Target, a gamma-butyrobetaine hydroxylase-like N-terminal domain-containing protein: MKTPANIRVHKDDGILELVWADDDVSQIPFRAIRQDCRCAACVDEFTGRQVLDKESVPETIAPEDVSLTGNYALKIRWSDSHDSGLFTWDHLRSIADRLGESASAT

Starting nanobody, numbered sequentially along the chain: QVQLQESGGGLVQAGGSLRLSCAVSGISARDVPNYWYRQAPGKQRELVAIIFRNGNILYADSAKGRFTISRDNTKNTVYLQMDNLKPEDTAVYYCNAELGDDEYWGQGTQVTVSS

All structures and outcomes described here come from computation, and none has been measured experimentally.

## Round 1: Y59F/E98Q/L99E

In the starting binder, Tyr59 of CDR2 forms a backbone hydrogen bond with target Leu68. In CDR3, Glu98 grazes target Thr3 and Leu99 makes no lasting contact. The variant is predicted to bind more tightly and becomes the template for further substitutions. Phe59 keeps the backbone bond, Gln98 brushes target Lys2 and Thr3, and Glu99 stays unengaged, so the contacts do not explain the gain.

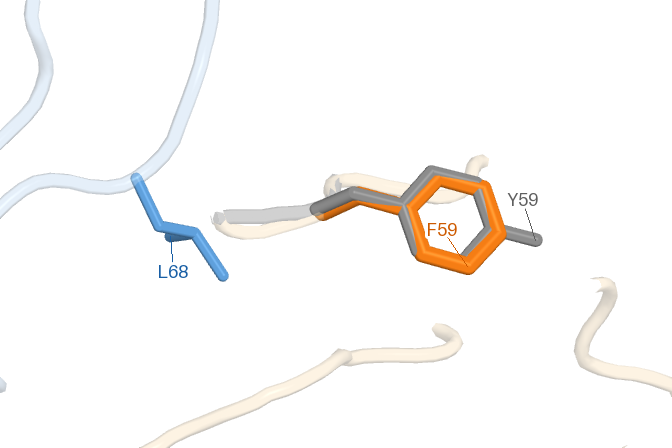
Y59F beside target Leu68, with the old side chain gray, the new one orange and the target blue. Only one of the repeated predictions is pictured each time, with dashes for its possible hydrogen bonds; the text counts only contacts that most of the models share.

## Round 2: F52L/L58I

In CDR2, Phe52 lies along target Pro4 to Ile7, and Leu58 rests against target Val66 and Leu68. The pair is predicted to weaken binding greatly and is discarded. No reliable binding mode emerges. Both substitutions preserve hydrophobicity, which suggests that shape matters at one or both sites.

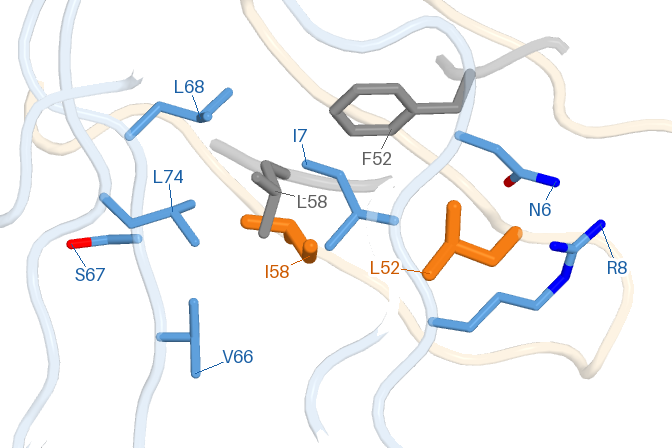
F52L/L58I among target Asn6, Ile7, Val66 and Leu68.

## Round 3: F52W/F59W/G100E

Binder Phe52 covers target Pro4 to Ile7, Phe59 pairs with the backbone of target Leu68, and Gly100 of CDR3 skims target Lys2 and Ala21. The variant severely underperforms in silico, and the template stands. Its placement is uncertain. Tryptophan may be too large for position 52, although the other substitutions could contribute.

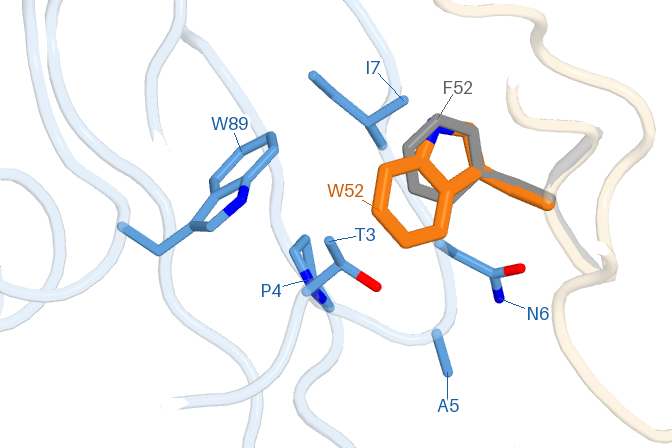
F52W, overlaid on the template's pose, near target Thr3 to Ile7 and Trp89.

## Round 4: L58E/G100L

Binder Leu58 contacts target Val66 and Leu68, whereas Gly100 only just reaches target Lys2 and Ala21. The combination is predicted to be strongly deleterious and is dropped. The complex cannot be modelled with confidence. A plausible cause is the cost of burying a carboxylate against nonpolar side chains.

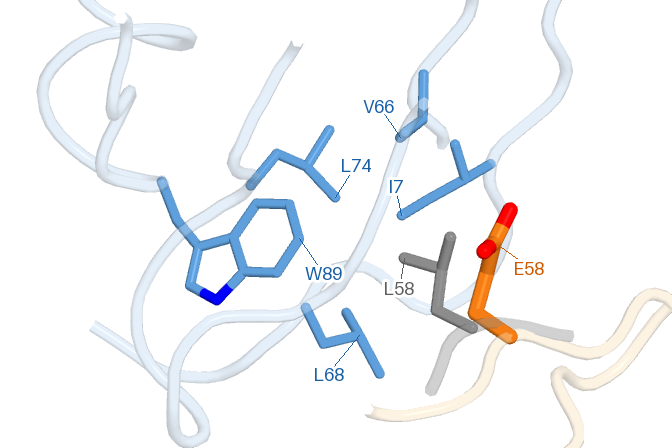
L58E facing target Ile7, Val66, Leu68 and Leu74.

## Round 5: R53S/D101L

Arg53 of CDR2 forms a salt bridge with target Asp23, leans on Ala5 and bonds through its backbone to Ala5 and Asn6. Asp101 of CDR3 lightly touches target Lys2. The variant is predicted to bind far more weakly and is set aside. It adopts no dependable pose, perhaps because serine cannot replace the salt bridge.

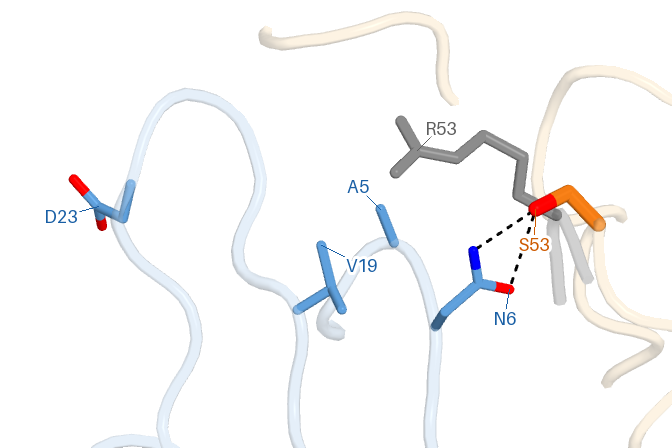
R53S near target Ala5, Asn6, Val19 and Asp23.

## Round 6: N54D/F59Y

Asn54 of CDR2 contacts target Asn6 and hydrogen-bonds to the Ile7 backbone, while binder Phe59 pairs with target Leu68. These substitutions are predicted to weaken binding and are not retained. Tyr59 keeps its backbone bond and binder Leu58 reaches target Ile7, but Asp54 holds only the Asn6 contacts. The aspartate side chain cannot donate a hydrogen bond, which may explain the lost link to Ile7.

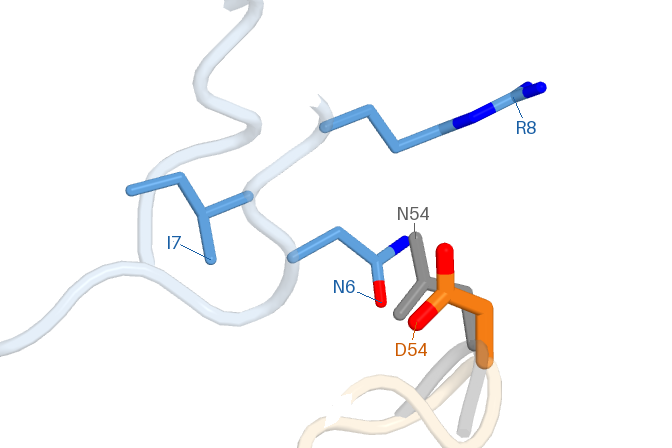
N54D beside target Asn6, Ile7 and Arg8.

## Round 7: Y35N/I57T

Tyr35 of CDR1 packs against and hydrogen-bonds to target Thr3, while Ile57 of CDR2 has no persistent partner. The variant outperforms the template in silico and replaces it. Asn35 hardly reaches Thr3 and Thr57 remains free, but binder Ile50 and Gln98 now pack against target Thr3, and Leu58 against target Ile7. Removing the bulky tyrosine may let the surfaces settle closer, though its effect is not isolated.

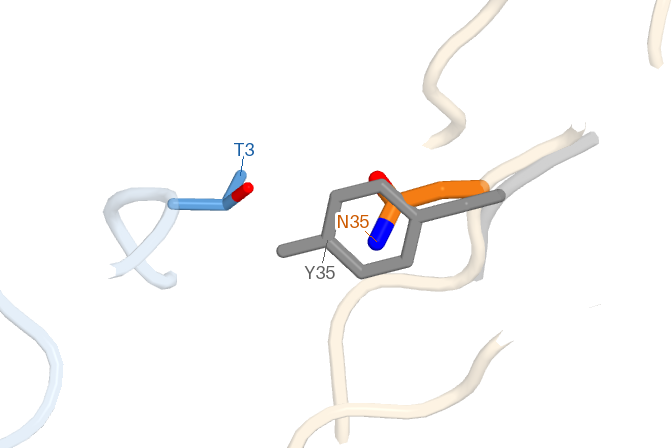
Y35N next to target Thr3.

## Round 8: S28A/F59Y

Ser28 of CDR1 makes no stable contact, and binder Phe59 bonds to the backbone of target Leu68. The pair is predicted to be neutral, leaving the template unchanged. Ala28 is also unengaged, and Tyr59 makes the same bond, as expected for a main-chain interaction.

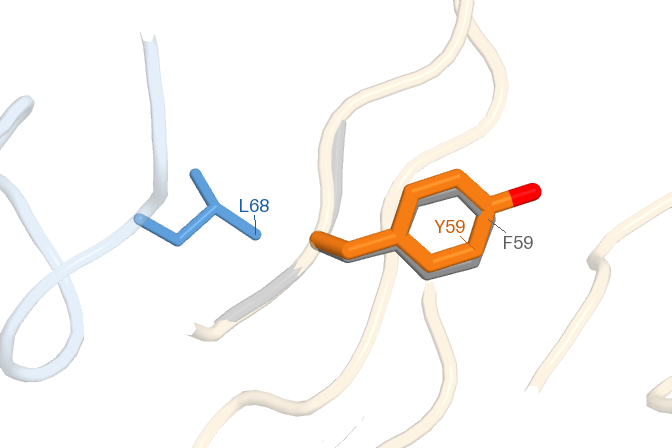
F59Y alongside target Leu68.

## Round 9: R30S/N35H

In CDR1, Arg30 has no regular partner and Asn35 only grazes target Thr3. The substitutions are predicted to strengthen binding, and both enter the template. Ser30 remains unengaged, while His35 packs against and hydrogen-bonds to Thr3. Histidine may recover the interactions of tyrosine with a ring small enough to leave room for its neighbors, although R30S could also contribute.

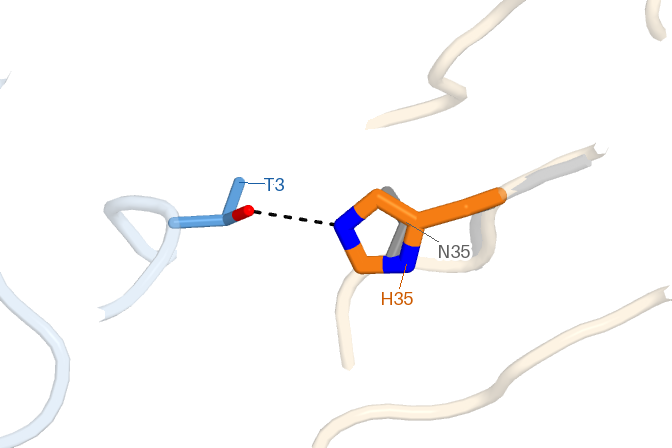
N35H next to target Thr3.

## Round 10: F52H/F59L

Binder Phe52 now spans target Thr3 to Ile7, and Phe59 pairs with target Leu68. The variant is predicted to bind much more weakly and is discarded. Leu59 preserves the backbone bond, but His52 loses target Thr3 and Pro4, and binder Leu58 trades target Ile7 and Val66 for Leu74. The smaller, more polar ring probably covers this stretch less well.

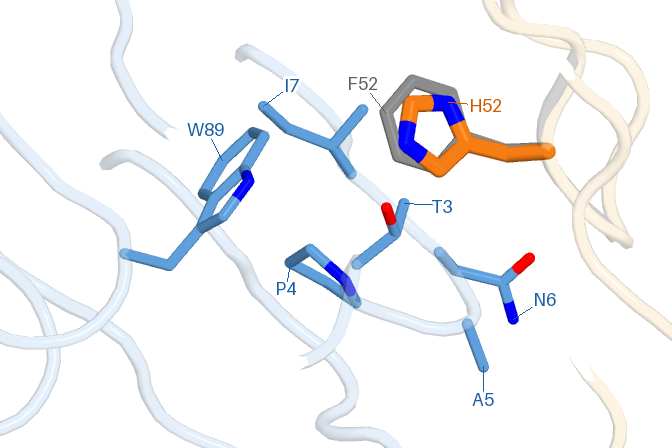
F52H against target Thr3 to Ile7 and Trp89.

## Round 11: I50T/N54I/L58W

In CDR2, Ile50 bridges target Thr3 and Leu68, Asn54 contacts target Asn6, and Leu58 meets target Ile7, Val66 and Leu68. The set is predicted to be highly deleterious and is not kept. No trustworthy pose is obtained. Reduced nonpolar surface at position 50 and crowding at 58 are plausible causes, but the effects cannot be separated.

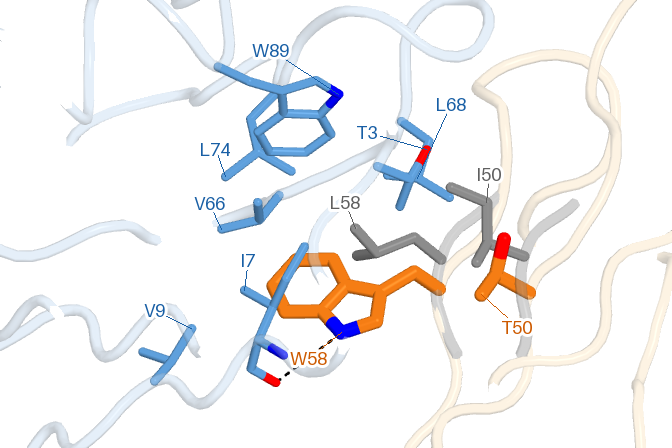
I50T/L58W among target Thr3, Ile7, Val66 and Leu68.

## Round 12: I50F/G100A

Binder Ile50 touches target Thr3 and Leu68, and Gly100 brushes target Lys2. The variant underperforms in silico by a wide margin, so the template stays. Phe50 adds target Trp89, while Ala100 gains a backbone bond to target Lys2 and contact with Ala21. However, binder Phe52 loses target Thr3, Leu58 loses target Ile7, and Gln98 exchanges its Thr3 packing for a hydrogen bond. The larger residue at position 50 may displace its neighbors.

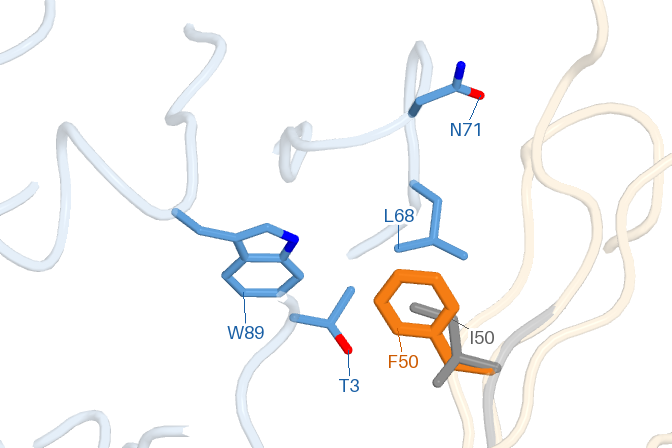
I50F near target Thr3, Leu68, Asn71 and Trp89.

## Round 13: R53L/L58F

Binder Arg53 engages target Ala5 and Asp23, and Leu58 sits against target Ile7, Val66 and Leu68. The pair is predicted to weaken binding sharply and is dropped. Leu53 holds Ala5 but lacks the salt bridge, and Phe58 adds target Leu74. Binder Tyr37 and Leu47 form new bonds at target Asn71 and Gly70, while binder Pro33 and Gln98 lose their packing against target Ala5 and Thr3, respectively. Lost charge pairing, added bulk or both may shift the binder.

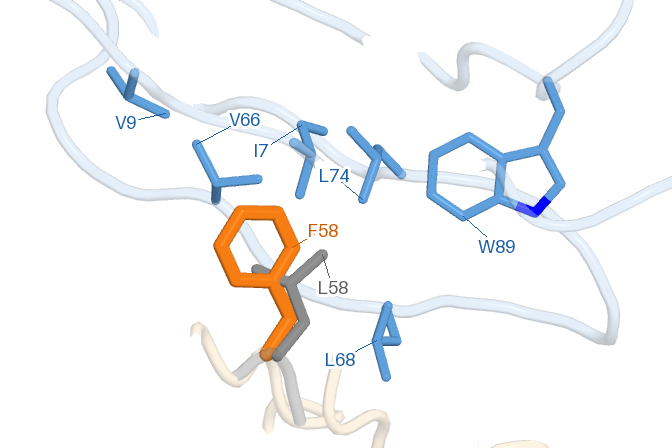
L58F facing target Ile7, Val66, Leu68 and Leu74.

## Round 14: N54F/G100W

Binder Asn54 packs against target Asn6 and bonds to it through the backbone, while Gly100 skims target Lys2. The variant is predicted to bind more weakly and is not adopted. Phe54 loses that bond, although binder Asn56 forms one to Asn6 and Trp100 engages target Lys2 and Asp22. A large nonpolar ring at position 54 may suit this polar edge poorly.

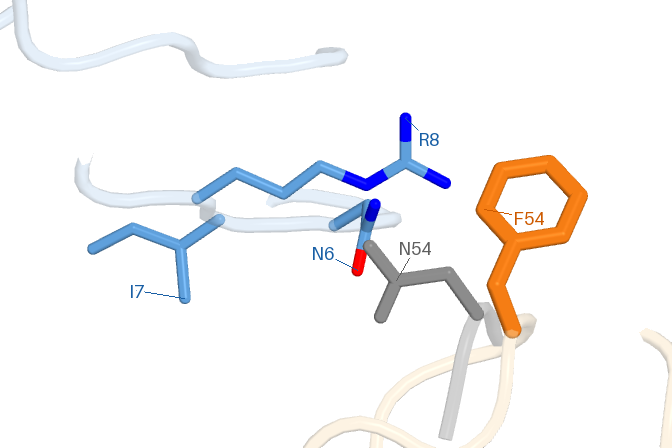
N54F beside target Asn6, Ile7 and Arg8.

## Round 15: G100Y/D101N

Binder Gly100 makes glancing contact with target Lys2, with which Asp101 now forms a salt bridge. The combination is predicted to be neutral, and the template is retained. Tyr100 gains a backbone bond to Lys2 and lies against target Ala21 and Asp22, whereas Asn101 gives up the salt bridge. The gain and loss may cancel, or both may matter little.

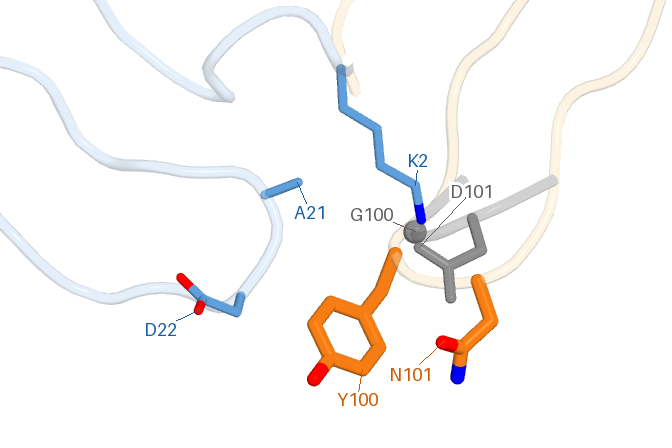
G100Y/D101N near target Lys2, Ala21 and Asp22.

## Round 16: R53Y/L58R

Binder Arg53 contacts target Ala5 and Asp23, and Leu58 covers target Ile7, Val66 and Leu68. The variant is predicted to bind far more weakly and is discarded. Its binding mode is unresolved. Removing a paired charge while introducing another at a hydrophobic patch is the likely cause.

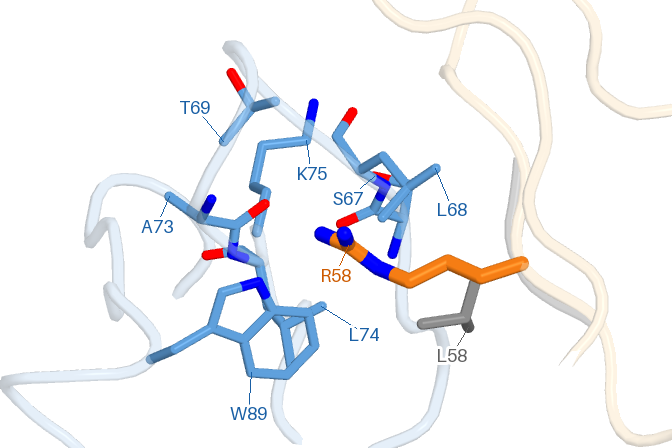
L58R, overlaid on the template's pose, near target Ser67, Leu68, Leu74 and Lys75.

## Overall design and target preferences

The best design is the template from round 9, which carries R30S/Y35H/I57T/Y59F/E98Q/L99E. It far outperforms the starting nanobody in silico, and its interface is modelled with confidence.

Final sequence: QVQLQESGGGLVQAGGSLRLSCAVSGISASDVPNHWYRQAPGKQRELVAIIFRNGNTLFADSAKGRFTISRDNTKNTVYLQMDNLKPEDTAVYYCNAQEGDDEYWGQGTQVTVSS

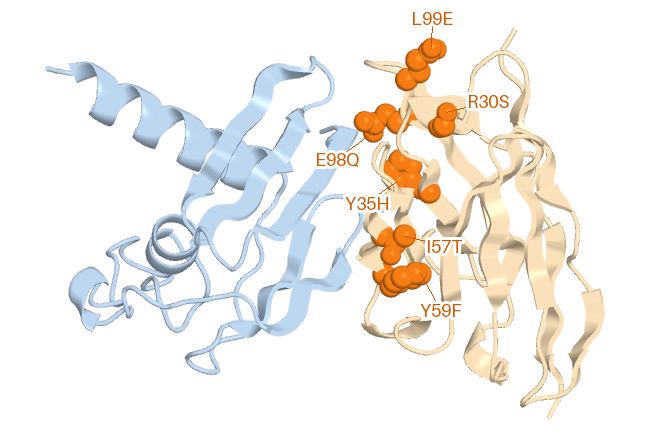
The final complex, with the target pale blue, the binder pale orange and side chains that differ from the start as orange spheres.

The predictions favor an interface carried by CDR2, with a closely fitted hydrophobic center. Binder Phe52 lies along target Thr3 to Ile7, Ile50 bridges target Thr3 and Leu68, and Leu58 meets target Ile7, Val66 and Leu68. Around these, they favor Arg53 opposite target Asp23, a neutral Asn54 beside target Asn6, and a compact hydrogen-bonding His35 at target Thr3. Binder position 59 bonds through its backbone and appears to accept phenylalanine or tyrosine. Framework residues, never varied here, complete the modelled site: Leu47 meets target Leu68 and Asn71, while Asp61 and Lys64 form salt bridges with target Lys75 and Asp65.

The predictions disfavor changes of size, shape or polarity at binder positions 50, 52 and 58, loss of the positive charge at 53, and acidic or hydrophobic residues at 54, although each was tested only alongside other substitutions. Larger side chains that add contacts bring no computed benefit when the existing packing is disturbed.